# Minibinder variants against a Paracoccaceae head decoration protein

An arginine stands out among the leucines, valines and prolines of this binding site, a largely nonpolar surface of strands and loops. The target is a head decoration protein from Paracoccaceae, and the sequence shown may be one domain of it.

Target sequence: MDKFSDYPTTLVAPARDAQTVTPHNTNDLPVLPRAIYVGQTGDVSARLAGGQSVVFANVQGGTVLPVRAKGINQTGTTAGGLVALW

Starting minibinder, 82 residues: SMDEKELKELIKGFSEYEQQTVINFRKGVKAIKDKKSAFELIEMFKGEVDQAAEQEPKALTPEKVEAIKKVMKKVKEEVINQ

Computed backbone of the complex, before any changes:
């Protein structure tokens, strides 16, 4: 367990943990990340904390999307190597 | 529209991680094809910046917050003009 779990996470702080993302249309990530790393170029359909889905088109591999996505949809996501960072 | 030189100048006092976060924010917004969703992401990012400034005021100083707000204003203008 992360000993800093009581600290708020922010988009400007370095990530403390990471987990591979398997896109799923309904299941949310176990922890709301600060960012999503994209390993392989493609589209990313993210469910945002406000409930809406947003498609990031043609995101180049190596990009870290600084968005707090509660989940990544399978439908609409063609990018691979996705890693949630928190 | 903000060129890369202007962006780099606004954030040059930031840490490397902070600079990359701002750069990637702009890339992310530009990757969104739907203007309504782009504006919503900008508003979400603003909320995250405000939260970070509250939680880490020694790192994300008022000067850095103001610089980020200038970037967000320019990114919003880019969305409007797309």
């Amino acid at each position: 367990m992360d000993k800093f779990s009581d600290y708020p996470t922010t988009l400007v702080a370095p990530a403390r943990d990471a987990q591979t993302v398997t896109p799923h249309n309904t299941n949310d990530l176990p922890v709301l990340p600060r960012a999503i790393y994209v390993g392989q170029t493609g589209d990313v359909s993210a469910r945002l904390a406000g409930g809406q889905s947003v498609v990031f088109a043609n995101v180049q591999g190596g990009t870290v999307l600084p968005v707090r996505a509660k989940g990544i949809n399978q439908t609409g996501t063609t990018a691979g190597g996705l890693v949630a960072l928190w | 529209s903000m060129d890369e030189k202007e962006l780099k100048e606004l954030i040059k006092g930031f840490s490397e991680y902070e600079q990359q976060t701002v750069i990637n924010f702009r890339k992310g917004v530009k990757a969104i094809k739907d203007k309504k969703s782009a504006f919503e992401l900008i508003e979400m990012f603003k909320g995250e910046v405000d939260q970070a400034a509250e939680q880490e005021p020694k790192a994300l100083t008022p000067e850095k917050v103001e610089a980020i707000k200038k970037v967000m204003k320019k990114v919003k203008e880019e969305v409007i003009n797309q």

All structures and outcomes here are predictions, with no binding measurements behind them.

The binder meets the target mainly through helices 2 and 3. On helix 2, its Y17, E18 and T21 lie along the target loop from L11 to P14, while its N24 and A31 hydrogen bond to the target backbone. On helix 3, binder L41, M44 and F45 cover nonpolar side chains, and E48 pairs with the arginine, target R68. Each round makes one mutation in the working design, the best variant so far, and is judged against it. Mutations always refer to the binder.

## Round 1: E48H

E48H is predicted to be severely damaging. The glutamate on helix 3 rests against target L11 and forms a salt bridge with target R68, whereas the histidine variant cannot be placed reliably. A mostly neutral ring is probably a poor substitute for a flexible acid near arginine. E48 stays.

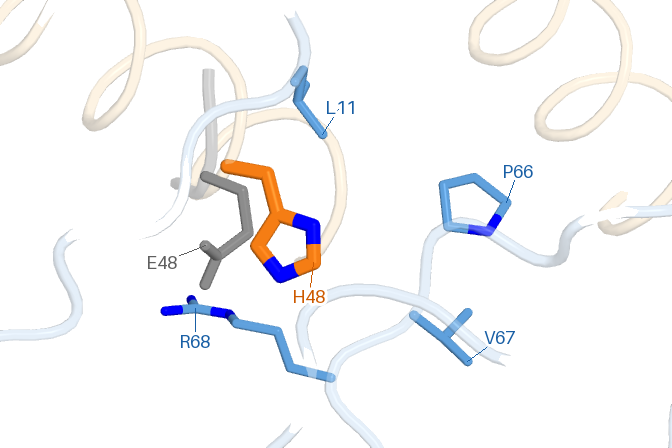
E48H beside target L11, P66, V67 and R68, with the old side chain in gray, the new one in orange and target residues in blue. Each close-up shows one of several predicted models, with close polar atoms joined by dashes; a bond that most other predictions lack is treated as absent in the text.

## Round 2: N24R

Predicted binding is sharply reduced by N24R. The asparagine on helix 2 contacts target V64 and P66 and hydrogen bonds to the V64 backbone. With arginine, no dependable complex emerges. The long, charged side chain likely cannot reproduce the close fit of a short amide, and N24 is retained.

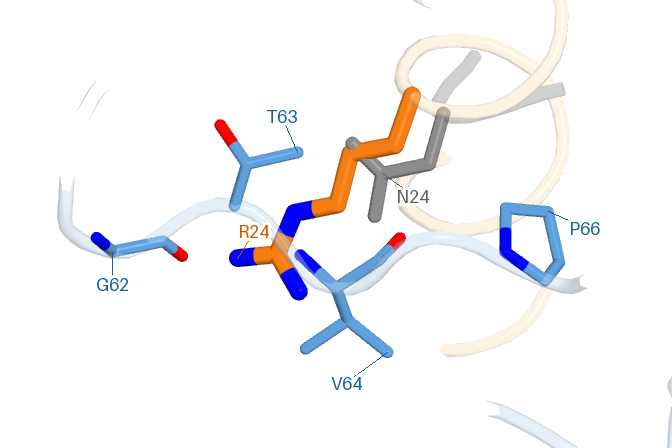
N24R overlaid on the working design's pose, with target G62, T63, V64 and P66.

## Round 3: K33G

K33G scores far below the working design and is dropped. This loop lysine only grazes target V55, so its contacts do not explain why the variant lacks a clear binding mode. One possibility is that glycine loosens the turn between helices 2 and 3.

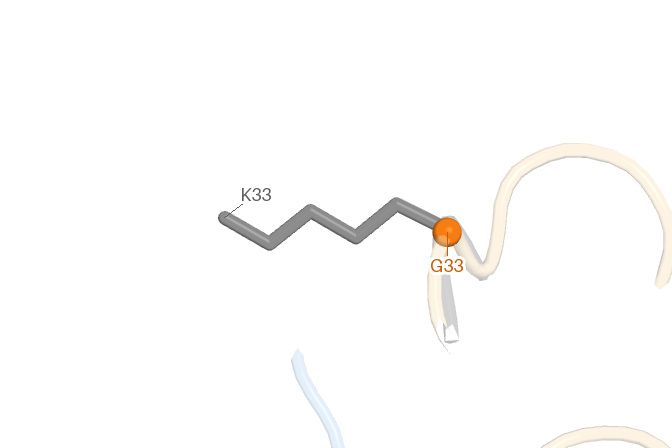
K33G overlaid on the working design's pose, with no target residue near enough to draw.

## Round 4: E56I

Predicted affinity is much lower with E56I. The original loop glutamate makes only marginal contact with target T10 and V12, and the isoleucine variant's placement is uncertain. Such light contact does not account for the loss, though a branched, nonpolar residue may suit the binder's loop poorly. E56 remains.

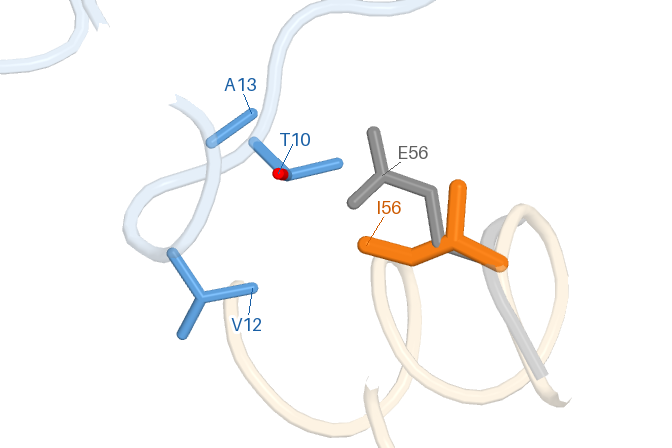
E56I superimposed on the working design's pose, near target T10, V12 and A13.

## Round 5: F25Y

F25Y is predicted to be damaging, though less so than the preceding mutations. The phenylalanine on helix 2 brushes target P66; with tyrosine, the model finds no reliable arrangement. The added hydroxyl may be hard to accommodate in nonpolar surroundings. The working design keeps F25.

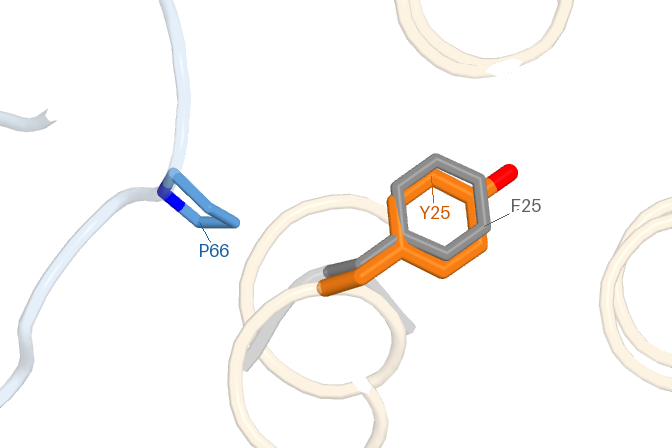
F25Y next to target P66.

## Round 6: A31Q

With A31Q, predicted binding is greatly reduced. At the end of helix 2, the alanine lies against target F56 while its backbone hydrogen bonds to that of target A57. The glutamine variant has no well-defined pose, perhaps because a larger side chain prevents the backbones from approaching. It is set aside.

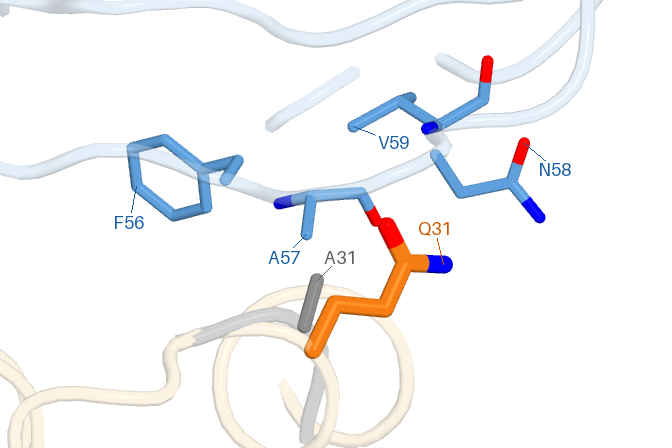
A31Q overlaid on the working design's pose, with target F56, A57, N58 and V59.

## Round 7: Q55E

Q55E is predicted to be advantageous. In the loop after helix 3, the glutamine contacts target P8 and T10, while the glutamate keeps only P8. Elsewhere, binder Y17 gains contact with target L11, and binder A59 with target V12. The benefit may come from a resettling along this target loop, since the new charge forms no salt bridge with the target. Q55E joins the working design.

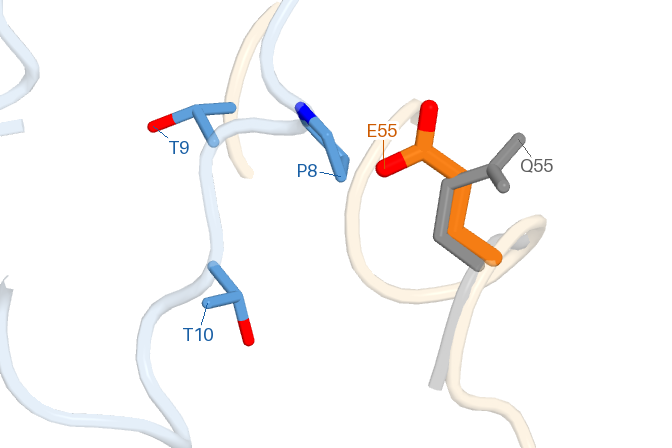
Q55E beside target P8, T9 and T10.

## Round 8: T21L

Predicted binding is essentially unchanged by T21L. In the working design, this helix 2 threonine touches target L11 and P66. Leucine retains only P66, and binder A59 loses its contact with target V12. The larger nonpolar surface may offset those losses, but with no net gain T21 stays.

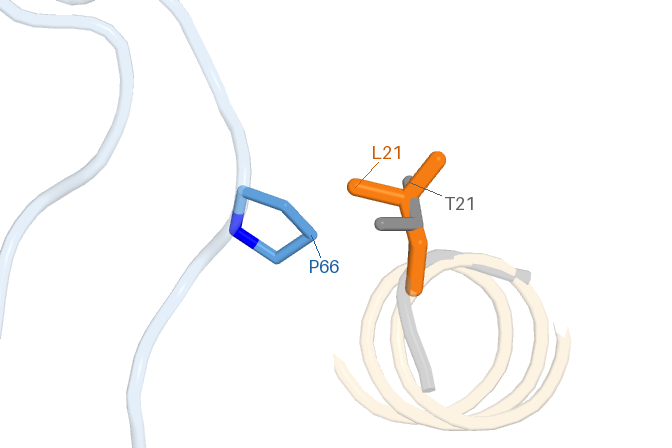
T21L near target P66, with the earlier binder superimposed on the new pose.

## Round 9: M44Y

M44Y scores far below the working design. The methionine on helix 3 lies against target L48, and replacing it leaves the complex poorly defined. A flexible, nonpolar chain can presumably adapt to a space that a rigid aromatic ring cannot. The mutation is not kept.

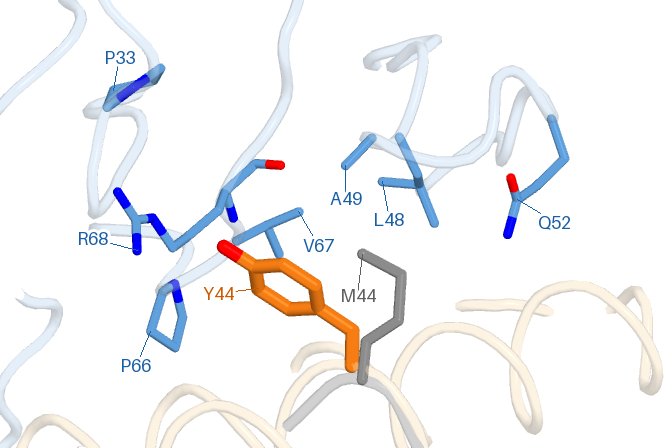
M44Y overlaid on the working design's pose, among target residues including L48, Q52, V67 and R68.

## Round 10: E18D

E18D is predicted to be strongly damaging. The glutamate on helix 2 reaches target V12, whereas the aspartate variant has no trustworthy placement. Because the charge is the same, the result suggests that side-chain length matters, or that aspartate's weaker preference for helices is costly. E18 is retained.

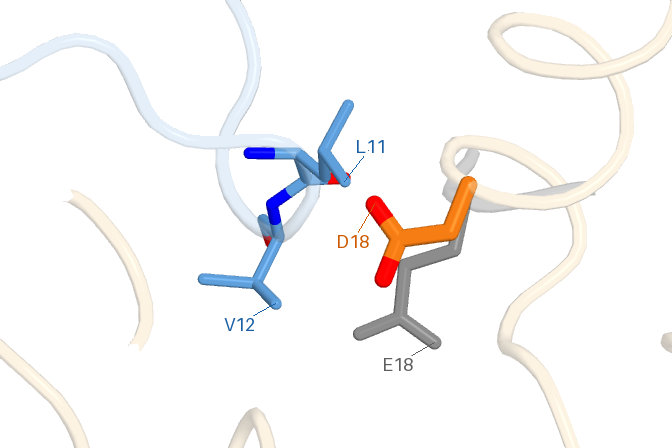
E18D superimposed on the working design's pose, beside target L11 and V12.

## Round 11: Q51M

Predicted affinity is far lower for Q51M, which is discarded. The glutamine on helix 3 only skims target P8, yet the methionine variant finds no clear position on the target. The contacts offer little explanation, although the position may prefer a polar residue.

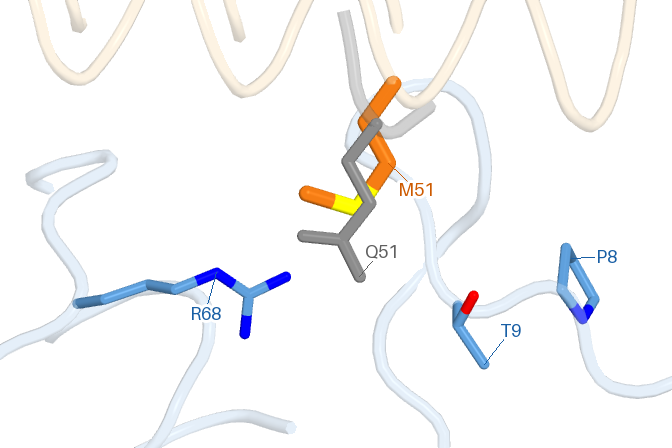
Q51M with target P8, T9 and R68.

## Round 12: A31V

A31V is predicted to be highly damaging. Alanine's contact with target F56 and its backbone hydrogen bond to target A57 give way to an uncertain complex. Taken with A31Q, this suggests too little room for a larger side chain, whether polar or nonpolar. A31 stays.

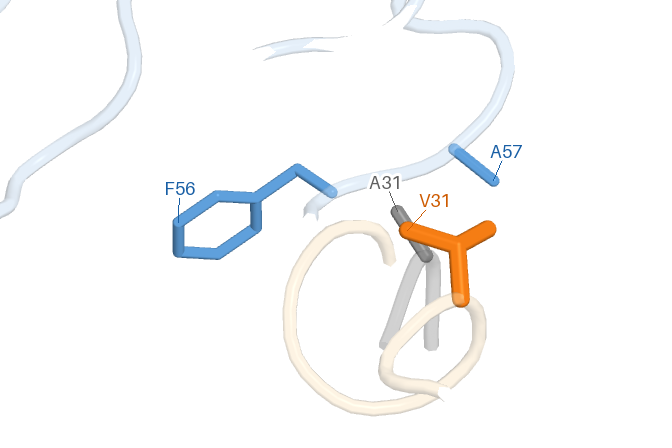
A31V beside target F56 and A57.

## Round 13: F25L

F25L is predicted to be tolerated, ranking about level with the working design. Leucine makes fuller contact with target P66 than phenylalanine does, but packing is lost between binder Y17 and target V12 and between binder E48 and target R68. These changes may cancel out, and F25 is kept.

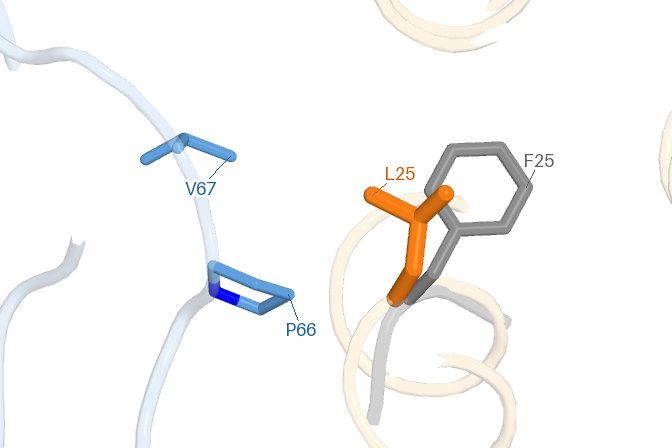
F25L near target P66 and V67.

## Round 14: Q51E

Predicted binding is improved by Q51E. The glutamine's faint contact with target P8 gives way to no persistent target contact at all, and binder Y17 loses target V12, so direct contacts do not explain the gain. Glutamate keeps the position polar, unlike methionine, and might add longer-range attraction to target R68. The working design is now Q51E+Q55E.

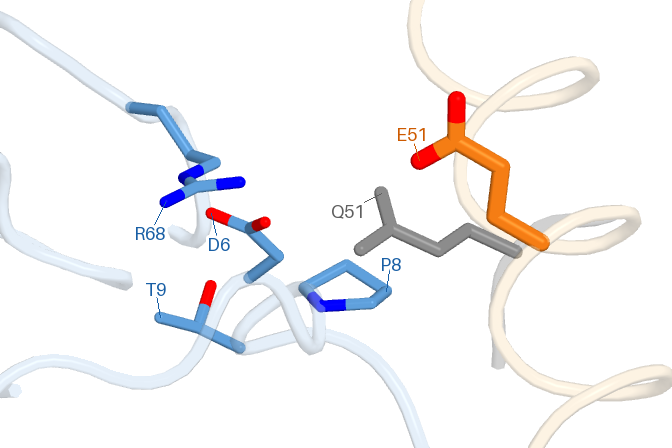
Q51E with target D6, P8, T9 and R68.

## Round 15: F25S

F25S scores far below the working design and is not adopted. By this stage the phenylalanine sits against target P66 and V67, while the serine variant cannot be positioned with confidence. With leucine tolerated and both tyrosine and serine disfavored, the position appears to need a sizeable, fully nonpolar side chain.

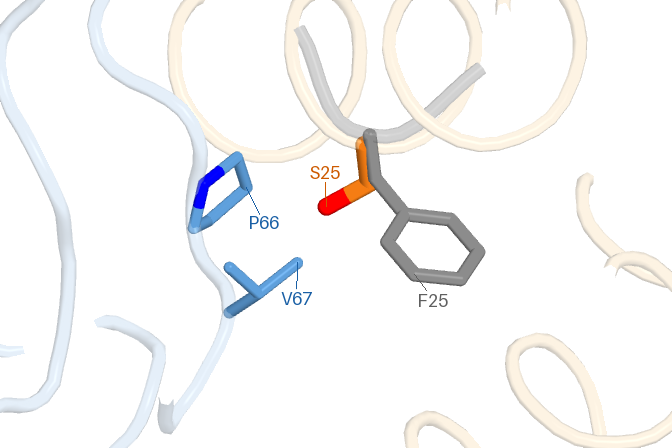
F25S beside target P66 and V67.

## Round 16: E48V

E48V leaves predicted affinity much lower. In the current working design the glutamate contacts target P8, with no salt bridge to target R68, and the valine variant yields no reliable complex. A broken salt bridge therefore cannot be the whole explanation. Histidine and valine both remove a negative charge and shorten the reach, either of which may matter. E48 remains.

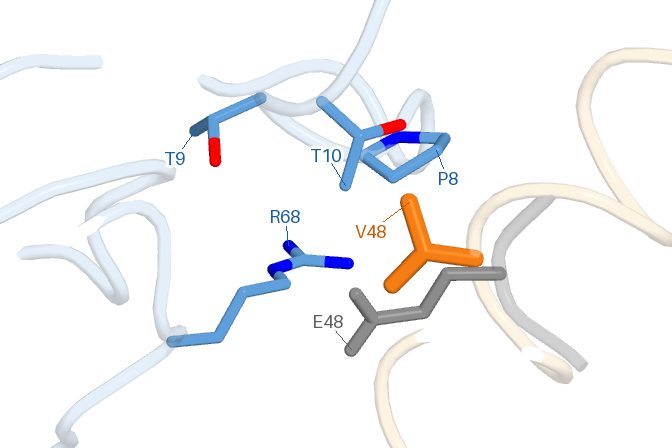
E48V overlaid on the working design's pose, with target P8, T9, T10 and R68.

## Round 17: E18Q

Predicted binding is greatly reduced by E18Q. The glutamate now rests against target L11, whereas glutamine only grazes target V12. Binder T21 and F25 both lose target P66, although binder Y17 regains target V12 and binder E48 recovers its salt bridge with target R68. Together with E18D, this suggests that both charge and length count at this position, so E18 is kept.

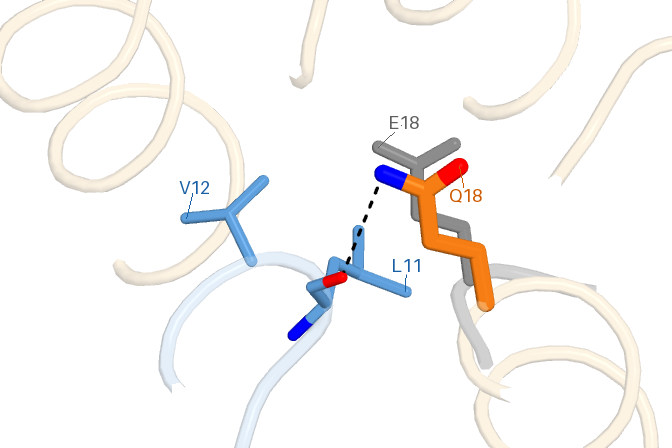
E18Q next to target L11 and V12.

## Round 18: L41Y

L41Y scores far above the working design and is carried forward. The leucine on helix 3 contacts target F56 and V67. Tyrosine keeps both, extends to target P66 and hydrogen bonds to its backbone. Binder M44 gains target V67 and R68, and binder Y17 regains target V12, while binder T21 and F25 lose packing with target L11 and P66, respectively. The likely advantage is a ring that covers the nonpolar patch while its hydroxyl satisfies a backbone group.

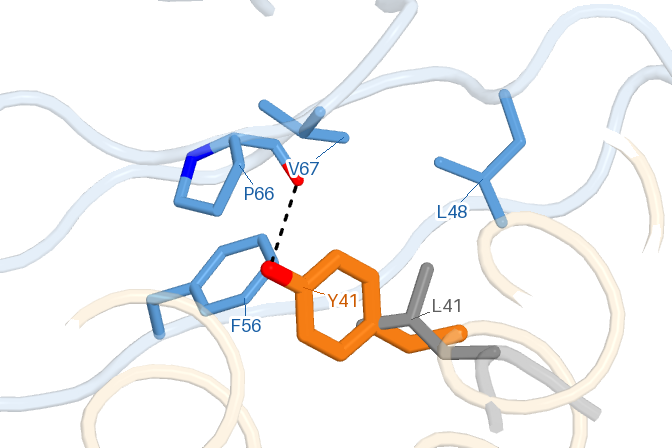
L41Y among target L48, F56, P66 and V67.

## The resulting design: L41Y+Q51E+Q55E

The best variant in the series is L41Y+Q51E+Q55E. Its predicted binding is greatly improved over the starting design, and its interface is modelled with confidence.

Final sequence: SMDEKELKELIKGFSEYEQQTVINFRKGVKAIKDKKSAFEYIEMFKGEVDEAAEEEPKALTPEKVEAIKKVMKKVKEEVINQ

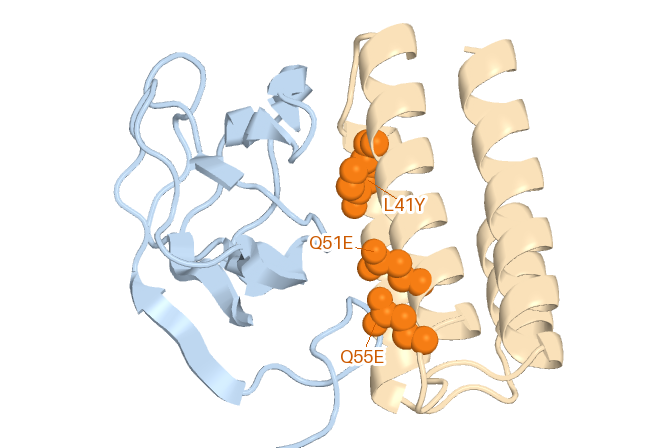
The whole final complex, with the target in pale blue, the binder in pale orange and the side chains of L41Y+Q51E+Q55E as orange spheres.

## What this target wants from a binder

The predictions favor nonpolar coverage combined with hydrogen bonds to the target backbone. Binder Y41 is the clearest example, covering target F56, P66 and V67 while bonding to the P66 backbone. In the final model, binder Y17 plays a similar part along target V12 to P14, with hydrogen bonds to target R34 and the backbone of L11 and A13, though no mutation tests it. Binder N24 supplies a short amide for the backbone of target V64, and a small alanine at binder position 31 appears to allow close approach to target A57.

Around these anchors, the models prefer flexible methionine over tyrosine at binder position 44, and phenylalanine or leucine at 25. Position 21 accepts threonine or leucine. Binder I32, F45 and L60 add nonpolar contacts but are untested.

Glutamate is favored at binder positions 18, 48, 51, 55 and 56, near the target loop that runs from P8 to V12. Of these, only E48 forms a salt bridge with the target in the final model, so the others may act through longer-range charge effects or the binder's own shape.

The predictions argue against enlarging binder A31, putting arginine at 24, placing a hydroxyl at 25, shortening or neutralizing E18, and replacing the acid at 48. They also disfavor glycine at 33, methionine at 51 and isoleucine at 56, so a residue with little target contact should not be assumed free to change.